Two binder helices on a loop-and-strand face of a DUF3168 domain protein

The surface covered here belongs to a DUF3168 domain-containing protein. Its centre is a loop running from Gln105 to Pro115, which offers the broad ring of Trp106, the amides of Asn108, Asn111 and Asn114, and the greasy side chains of Leu112 and Phe113. Strands beside it add Arg59, Lys61, Arg117, Glu140, Phe141 and Met142, and a helix brings Arg12 to the edge. The binder is an 84-residue minibinder that lays two helices across this patch. Everything below, structures and binding effects alike, was computed; nothing was measured.

Target sequence: MNKEIFIAVCDRLKTEVPGLRWIDAEEGQLNTGERPAVAFPCCLIDISYPSCETHMGGRQKINAQIQLRVAFQAGGSTNAAAPKLVREHALSCMDTLDKIHEALQWWNGGNLFNPMRRLRGAPEKRADGLKVYNVIYETEFMD

Starting design: NQEEEDERDERDARRLERGYKKLKKQARKLKKAIRKAKKKKDLSPEGKKELEEMQDALERTQWNAYYYKKYAKETRARLEARRQ

In silico complex, binder last:
């Protein structure tokens, strides 16, 4: 099930968000002290199962969180006084995040799971100048 | 602003309602296929496995449909409450 959900999410993002240059499993690629070996913008995916509930004859309801780390190269600004190209880059990053949300919100992975819902999203605080947004979607399925 | 929130909620509710209708149609098709499979005599081991898979798919489809309906109702209720 974990592999099927991961592939479905990757395929969905590849189709619906063509601006993503790298879509992969989260394996610490952004945590090195060196330039990460990924193309930007990238989306790194981690799937976790924070809880399970026993239901209906011993089958389990599995609660799942799909965490996305969406990373962009530094250099954008939404400041209205910033140079035009810098501001356009920053707004392009926001557009990418909007497209990801449009692709995933209420999507059910071809019936692999119930409609996904965003649980939270926020920028990560980083010292290295990368702009990384952490977005978590939740869903559930019966195992 | 409120006008933008209302427009988003209306779009979401309609999307969820369409998803519900599609899943209901899929469930009807699965129910028909299951009935046809149950009418066969002397199902092979492969036939029995296929029947179980259709029954599991029906259960998932009905459960997914329930959630689409639930969230559609919640979205409509939120919209209604804001307009009062």
């Amino acid at each position: 099930m974990n592999k099927e959900i991961f592939i479905a999410v990757c395929d969905r993002l590849k189709t619906e968000v063509p601006g993503l240059r790298w879509i992969d499993a989260e394996e610490g690629q952004l945590n090195t002290g060196e330039r990460p070996a990924v193309a930007f913008p990238c989306c790194l995916i981690d799937i976790s199962y924070p809880s399970c509930e026993t239901h209906m004859g011993g089958r389990q309801k599995i609660n799942a969180q799909i965490q996305l780390r969406v990373a962009f190269q530094a250099g954008g600004s939404t400041n209205a006084a910033a140079p035009k190209l810098v501001r356009e880059h920053a707004l392009s990053c926001m557009d990418t995040l909007d497209k990801i949300h449009e692709a995933l919100q209420w999507w059910n992975g071809g019936n692999l799971f119930n409609p996904m819902r965003r649980l939270r999203g926020a920028p990560e605080k980083r010292a290295d100048g990368l702009k990384v947004y952490n977005v978590i979607y939740e869903t559930e399925f019966m195992d | 602003n409120q006008e933008e929130e209302d427009e988003r909620d209306e779009r979401d509710a309609r999307r969820l309602e369409r998803g519900y209708k599609k899943l209901k149609k899929q469930a009807r098709k699965l129910k028909k296929a299951i009935r046809k499979a149950k009418k066969k005599k002397d199902l092979s081991p492969e036939g029995k496995k296929e029947l179980e898979e259709m029954q599991d798919a029906l259960e998932r489809t009905q459960w997914n449909a329930y959630y689409y309906k639930k969230y559609a109702k919640e979205t409509r209720a939120r919209l209604e409450a804001r307009r009062q």

In each round, one or two swaps were made in the best design so far, and a variant replaced it only if it was predicted to bind better.

1. The first round put alanine in place of Glu59 and tryptophan in place of Tyr67, both on the binder's second helix. Glu59 had formed a salt bridge with the target's Arg59, while Tyr67 had lain against Asn114, Pro115 and Glu140. The double variant should bind the target less tightly than the starting design, which therefore stayed the best design so far. The model could not place the variant with confidence, so its new contacts can't be read. Losing the negative charge opposite Arg59 may have contributed, but the two swaps were not separated.

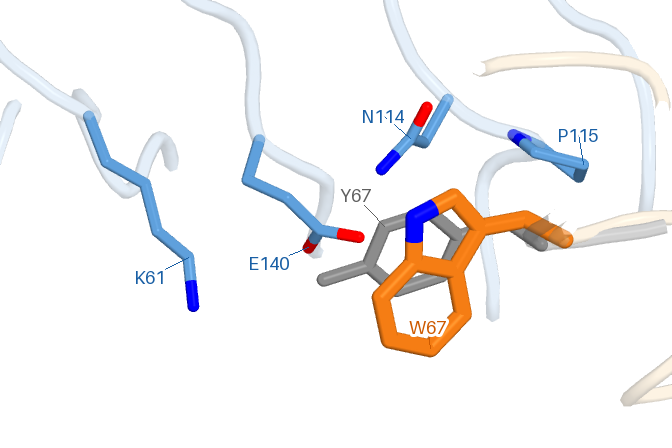
Tryptophan in place of the binder's Tyr67, with the old side chain in gray, the new one in orange and the target's Lys61, Asn114, Pro115 and Glu140 in blue. Dashes in these pictures mark polar contacts in a single prediction; the description keeps to bonds found in a majority of the models.

2. Next came tyrosine in place of Arg15 on the first helix and glutamine in place of Arg60 on the second. Arg15 had hydrogen-bonded to the backbone of Gln105 but sat close to the target's Arg12, a like charge; Arg60 had only grazed Asn111. Introducing the two swaps together is predicted to raise binding to the target, and the pair was carried forward. Tyr15 now lay on Trp106. Gln60 touched Asn111 and Phe141 and hydrogen-bonded to Asn114 and to the backbone of Met142. Relief from the like charge at position 15 is a plausible part of the gain, though the swaps were only tested as a pair.

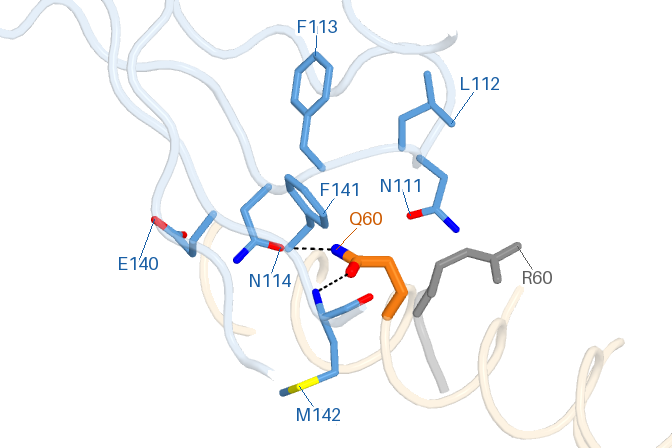
Glutamine in place of the binder's Arg60, near the target's Asn111, Leu112, Phe113, Asn114, Glu140, Phe141 and Met142.

3. This round tested aspartate in place of Leu16, a first-helix residue whose side chain rested on Trp106. There is reason to expect that this single swap makes binding to the target much weaker, and the best design so far was kept. No confident placement came out of the model, so there are no new contacts to describe. The likely reason is that a charged carboxylate is a poor substitute for a greasy side chain against an aromatic ring.

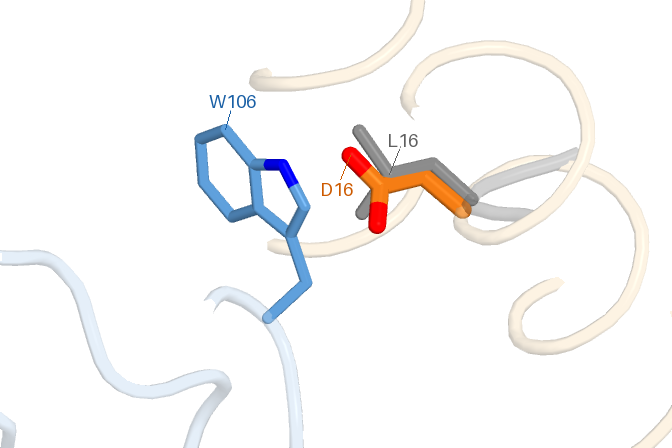
Aspartate in place of the binder's Leu16, laid onto the earlier design's pose, with the target's Trp106.

4. Alanine then took the place of Leu23, further along the first helix, where leucine had made only marginal contact with Asn108 and Asn111. Carrying this swap, the complex with the target appears about as stable in the model as the best design so far, which was left unchanged. Ala23 had no steady contact of its own. Elsewhere, Asp12 lost its contacts with Trp106, while the backbone of Ala57 gained a hydrogen bond to Asn111. Since the leucine had contributed little contact, trimming it probably cost little.

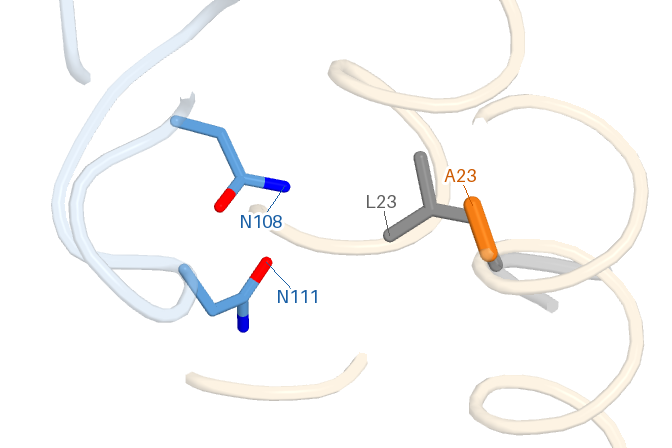
Alanine in place of the binder's Leu23, near the target's Asn108 and Asn111.

5. Here glycine replaced Tyr15 and leucine replaced Tyr68. Tyr15 had lain on Trp106. Tyr68, on the second helix, had hydrogen-bonded to Asn108 and to the backbone of Trp106 while also resting on Asn108 and Pro115. The double variant should bind the target far less tightly than the best design so far, which stood. Gly15 had no steady contact, and Leu68 kept only Pro115. Leucine cannot hydrogen-bond through its side chain and glycine has almost no side chain at all, so both changes may have hurt; their shares are unknown.

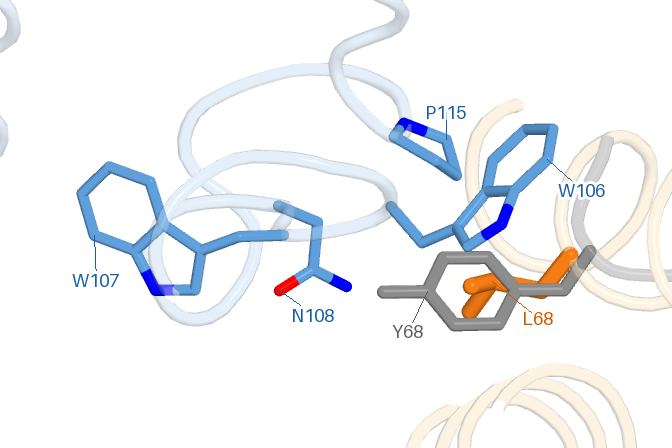
Leucine in place of the binder's Tyr68, near the target's Trp106, Trp107, Asn108 and Pro115.

6. Position 16 came up again, with alanine in place of Leu16, alongside serine in place of Thr61. Leu16 had covered part of Trp106, and Thr61 had hydrogen-bonded to Asn111. Introducing this pair is predicted to lower binding to the target sharply, so it was not carried forward. Again the model gave no reliable placement. Serine keeps threonine's hydroxyl, so the loss of greasy bulk at position 16 is the likelier cause, but nothing here isolates it.

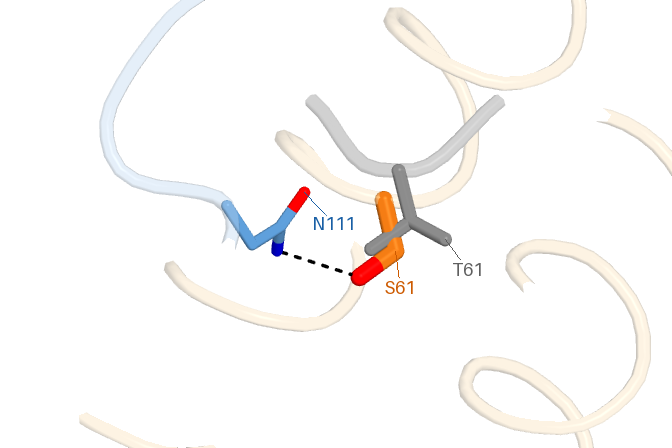
Serine in place of the binder's Thr61, near the target's Asn111.

7. Two second-helix residues changed next: phenylalanine in place of Gln60 and aspartate in place of Trp63. Gln60 had touched Asn111 and Phe141 and hydrogen-bonded to Asn114 and to the backbone of Met142. Trp63 had spread over Lys61, Asn114, Glu140, Phe141 and Met142. There is reason to expect that the pair makes binding to the target weaker, and the best design so far remained in place. Phe60 moved onto Asn111, Leu112 and Phe113, and Asp63 formed a salt bridge with Lys61. That one charge pair probably did not repay the broad contact given up, though the blame cannot be divided.

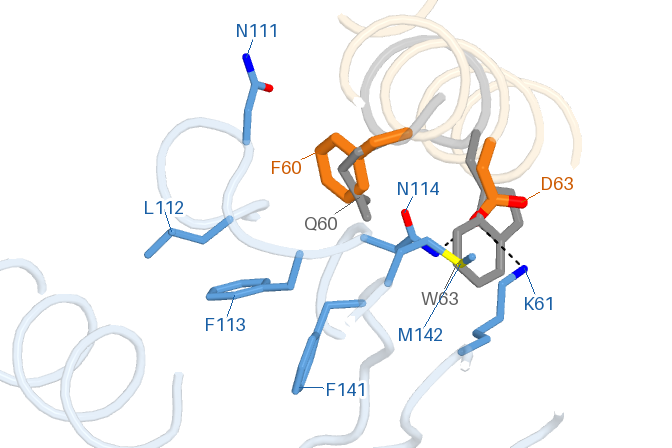
Phenylalanine in place of the binder's Gln60 and aspartate in place of Trp63, with the target's Lys61, Asn111, Leu112, Phe113, Asn114, Phe141 and Met142.

8. The single swap in this round was methionine in place of Asn64. The asparagine, in the middle of the second helix, had rested on Asn108 and hydrogen-bonded to Asn111 and to the backbone of Phe113. Carrying methionine, the complex with the target appears less stable in the model than the best design so far, which was retained. Met64 still touched Asn111 but made neither hydrogen bond, and Gln60 lost its own hydrogen bonds too. An amide probably suits this polar stretch of loop better than a thioether.

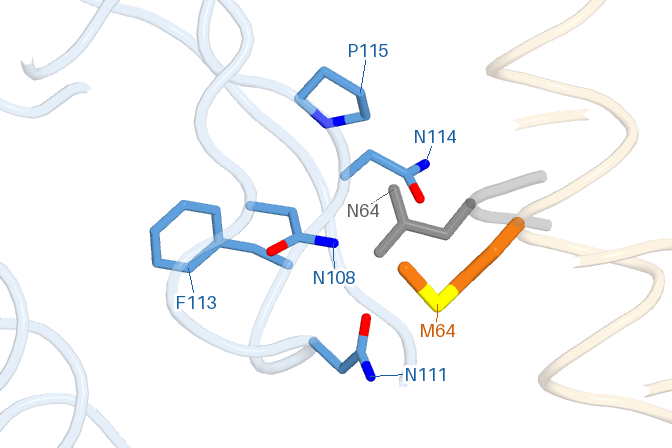
Methionine in place of the binder's Asn64, near the target's Asn108, Asn111, Phe113, Asn114 and Pro115.

9. Position 67 returned, this time with leucine in place of Tyr67 and nothing else altered. The tyrosine had still been lying against Asn114, Pro115 and Glu140. The leucine variant should bind the target more tightly than the best design so far, and it took over that role. Leu67 kept Asn114 and Pro115 but let go of Glu140. The contact list does not account for the gain; perhaps a smaller, fully nonpolar side chain simply sits more comfortably beside the proline.

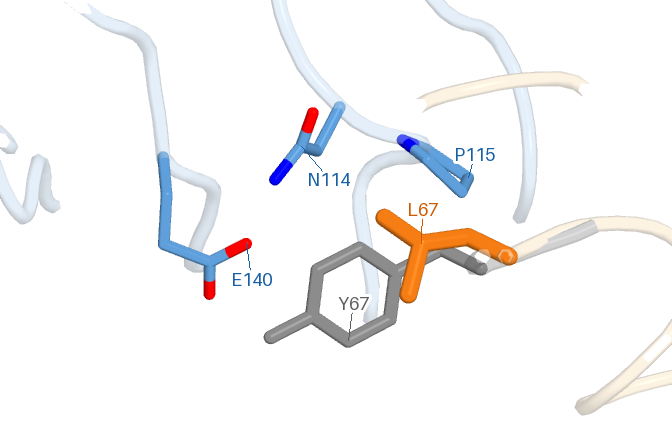
Leucine in place of the binder's Tyr67, near the target's Asn114, Pro115 and Glu140.

10. Phenylalanine went into two places, replacing Leu16 on the first helix and Tyr71 on the second. Leu16 had lain on Trp106; Tyr71 had touched Trp106, Pro115 and Arg117. Introducing both is predicted to lower binding to the target, and neither was kept. Phe16 still met Trp106, but Phe71 lost Arg117, and Asp12 lost its contacts with Trp106. The missing hydroxyl at position 71 and the bulkier ring at position 16 are both candidate causes.

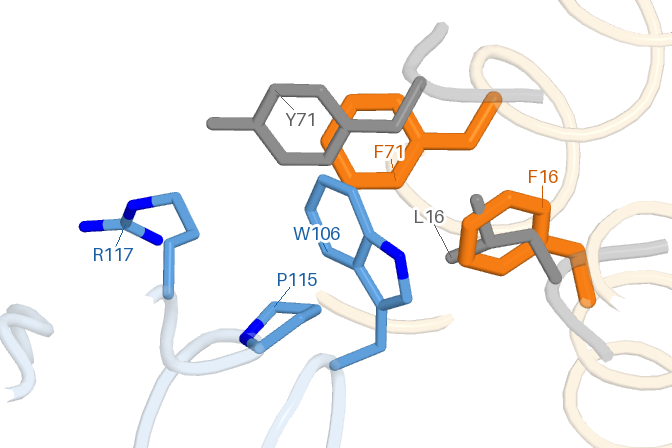
Phenylalanine in place of the binder's Tyr71 and Leu16, near the target's Trp106, Pro115 and Arg117.

11. Trp63 was now replaced by tyrosine. The tryptophan had been touching Lys61, Asn114, Phe141 and Met142. There is reason to expect that this swap makes binding to the target neither clearly stronger nor weaker, so the best design so far did not change. Tyr63 kept only Asn114, while Gln26 on the first helix gained a hydrogen bond to Asn111. That new bond may have offset some of the lost contact; another aromatic ring, at any rate, seems tolerable here.

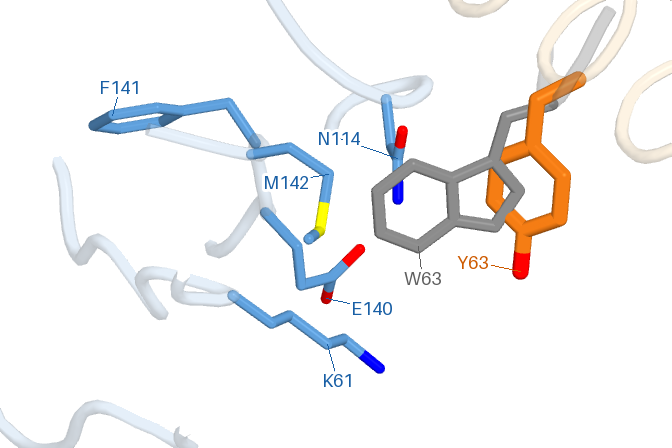
Tyrosine in place of the binder's Trp63, near the target's Lys61, Asn114, Glu140, Phe141 and Met142.

12. A conservative swap followed: glutamate in place of Asp56, near the start of the second helix, where the aspartate had formed a salt bridge with the target's Arg59. Carrying glutamate, the complex with the target appears about as stable in the model as the best design so far, which was kept. Glu56 lay against Arg59 without a clear salt bridge. The negative charge stayed near the arginine, which probably explains why so little changed.

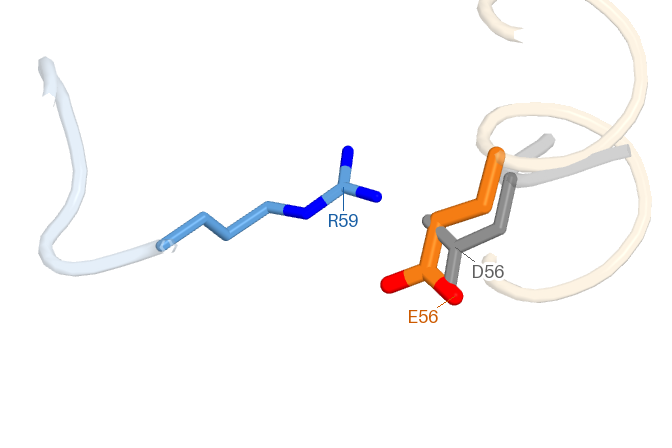
Glutamate in place of the binder's Asp56, near the target's Arg59.

13. Phenylalanine replaced both Asp12 and Leu16 on the first helix. Asp12 had hydrogen-bonded to Trp106 and rested on it, and Leu16 had covered the same ring. The double variant should bind the target far less tightly than the best design so far, which stood. Both new rings still touched Trp106, but the hydrogen bond was gone and Tyr71 lost Arg117. Extra aromatic surface evidently did not make up for the lost polar contact, although this pair alone cannot say which swap mattered more.

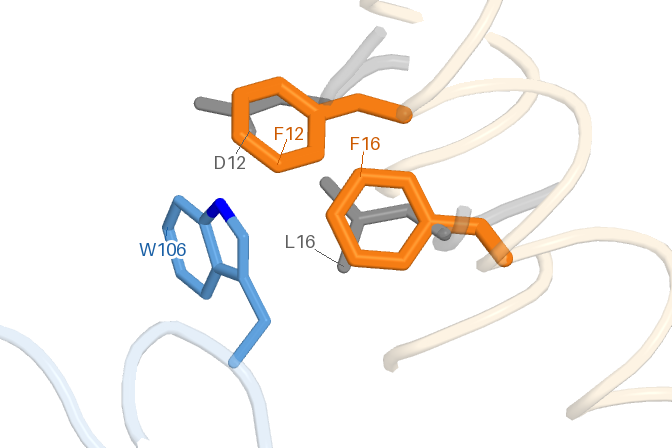
Phenylalanine in place of the binder's Asp12 and Leu16, near the target's Trp106.

14. Threonine then took the place of Gln60, which at this stage touched Asn111 and Phe113 and hydrogen-bonded to Asn114. Introducing threonine is predicted to leave binding to the target roughly intact, and the best design so far carried on unchanged. Thr60 kept only Asn111. The contacts lost would suggest a penalty that the prediction does not show, so this position may matter less than its contact list implies.

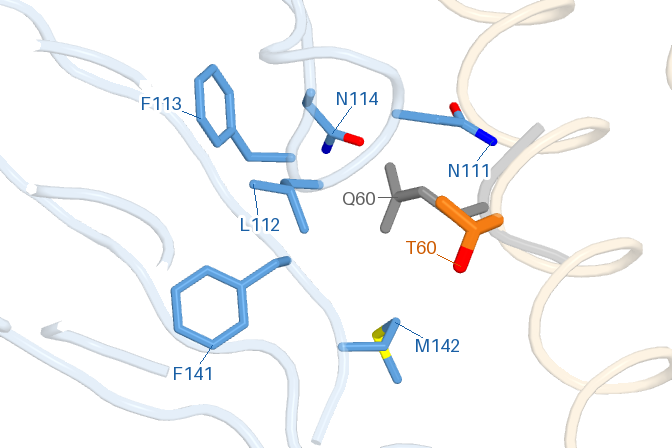
Threonine in place of the binder's Gln60, near the target's Asn111, Leu112, Phe113, Asn114, Phe141 and Met142.

15. Asp12 was tested alone, with isoleucine in its place. The aspartate had both hydrogen-bonded to Trp106 and rested against it. There is reason to expect that isoleucine makes binding to the target weaker, and it was not carried forward. Ile12 still lay on the ring but could not form the hydrogen bond, which is the likeliest reason for the loss.

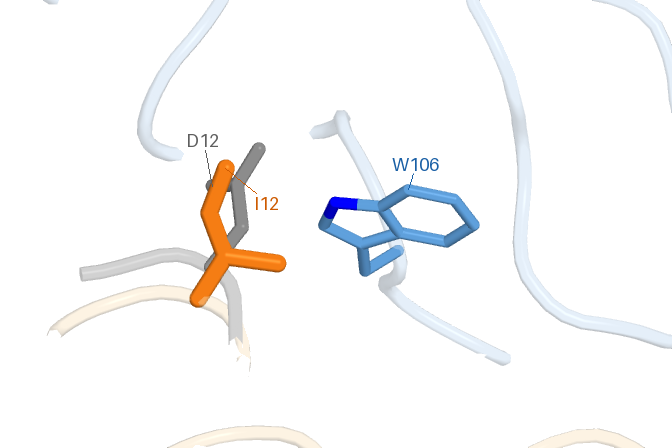
Isoleucine in place of the binder's Asp12, near the target's Trp106.

16. The same position next received arginine, so that the hydrogen bond and contact made by Asp12 with Trp106 were again at stake. Carrying arginine, the complex with the target appears much less stable in the model than the best design so far, which was kept. Arg12 still touched Trp106 and found a hydrogen bond to the target's His101. Reversing the charge probably outweighed that new bond.

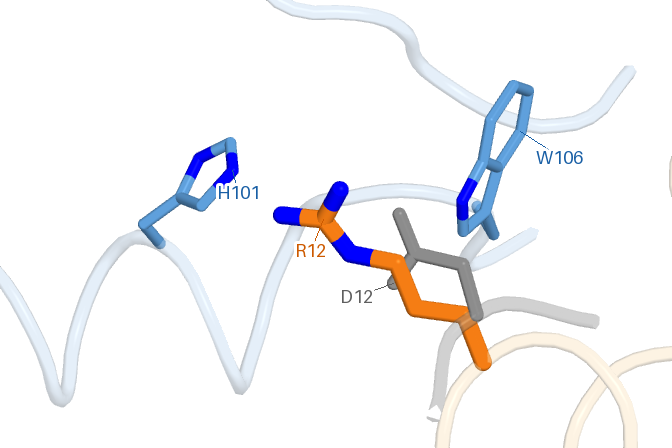
Arginine in place of the binder's Asp12, near the target's His101 and Trp106.

17. Histidine replaced Tyr71, which had been touching Trp106, Pro115 and Arg117 from the second helix. The histidine variant should bind the target less tightly than the best design so far, which held its place. His71 kept Trp106 but lost the other two residues. A smaller ring probably covers less of this corner.

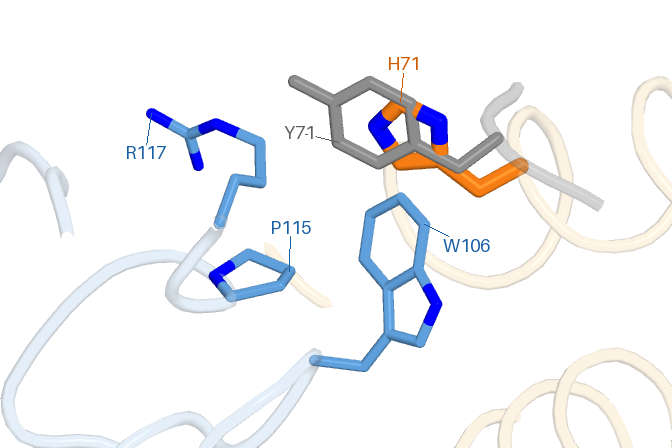
Histidine in place of the binder's Tyr71, near the target's Trp106, Pro115 and Arg117.

18. Position 23 was revisited with threonine in place of Leu23, which was still only skimming Asn108 and Asn111. Introducing threonine is predicted to raise binding to the target, and this variant became the best design so far. Thr23 itself skimmed the same two asparagines. Around it, Gln26 gained a hydrogen bond to Asn111 and Gln60 regained one to the backbone of Met142, while Thr61 lost its hydrogen bond to Asn111. A more polar side chain may suit the asparagines better, but the direct contacts do not explain the gain.

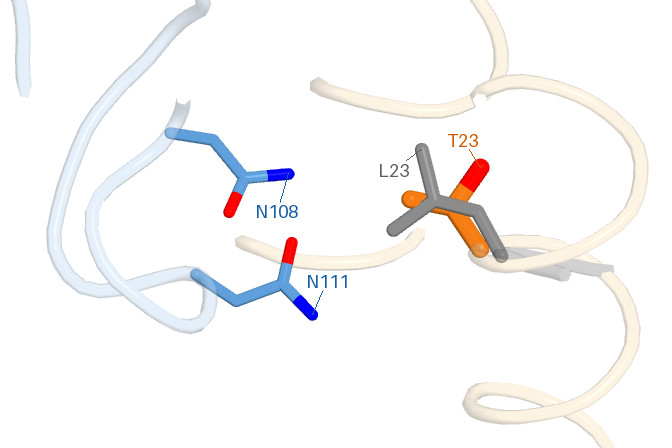
Threonine in place of the binder's Leu23, near the target's Asn108 and Asn111.

19. This round placed tryptophan in place of Leu16 and arginine in place of the binder's Glu59. Leu16 had rested on Trp106, and Glu59 had held its salt bridge with the target's Arg59. There is reason to expect that the pair makes binding to the target much weaker, so the best design so far was left as it was. The model gave no confident placement. Arginine would set like charges against each other at position 59, and tryptophan is far bulkier than leucine; either could be responsible.

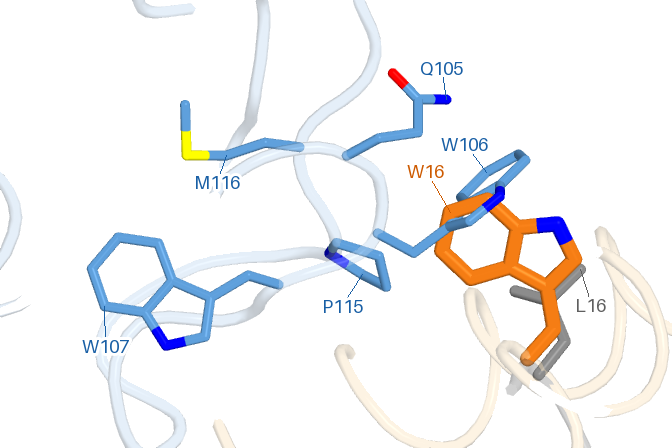
Tryptophan in place of the binder's Leu16, laid onto the earlier design's pose, with the target's Gln105, Trp106, Trp107, Pro115 and Met116.

The overall best was therefore the variant from round 18, which differs from the start by Tyr15, Thr23, Gln60 and Leu67 and is predicted to bind far better than the starting design.

Final design: NQEEEDERDERDARYLERGYKKTKKQARKLKKAIRKAKKKKDLSPEGKKELEEMQDALEQTQWNAYLYKKYAKETRARLEARRQ

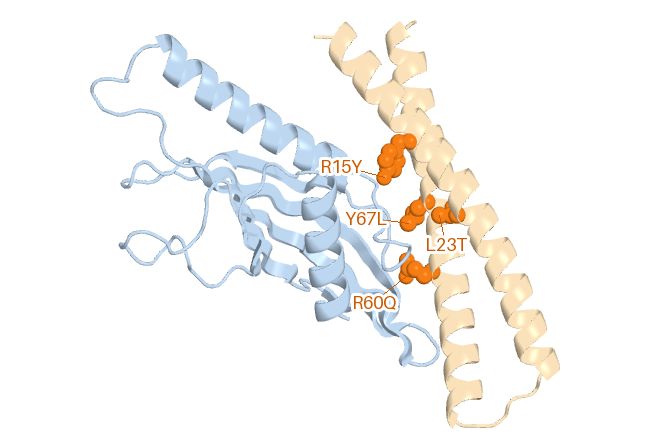
The whole final complex, with the target in pale blue, the binder in pale orange and the side chains that differ from the start as orange spheres.

What this target wants, as far as the predictions go, is a first helix fitted to Trp106 and a second helix that mixes polar and greasy contacts along the loop. On the first helix, they favor an acidic residue at position 12: isoleucine and arginine each lost on their own, arginine by more. They favor leucine at 16, where aspartate alone failed badly; alanine, phenylalanine and tryptophan also lost, but always alongside another swap. Tyrosine at 15 looks better than an arginine facing the target's Arg12, though it arrived together with Gln60. At 23, threonine was favored over leucine, while alanine, tried in an earlier design, made little difference.

On the second helix, the predictions favor asparagine at 64 for its hydrogen bonds to the loop, tyrosine at 71 to reach both Trp106 and Arg117, and leucine rather than tyrosine at 67 beside Pro115. Tyrosine at 68 and glutamate at 59 look worth keeping, the latter opposite the target's Arg59, but both were only tested in pairs. Positions 56, 60 and 63 were more forgiving: glutamate, threonine and tyrosine respectively cost little there. What to avoid is a positive charge near the target's arginines, a charge in place of the leucine on Trp106, and a greasy side chain where an aspartate or asparagine is already hydrogen-bonded to the target.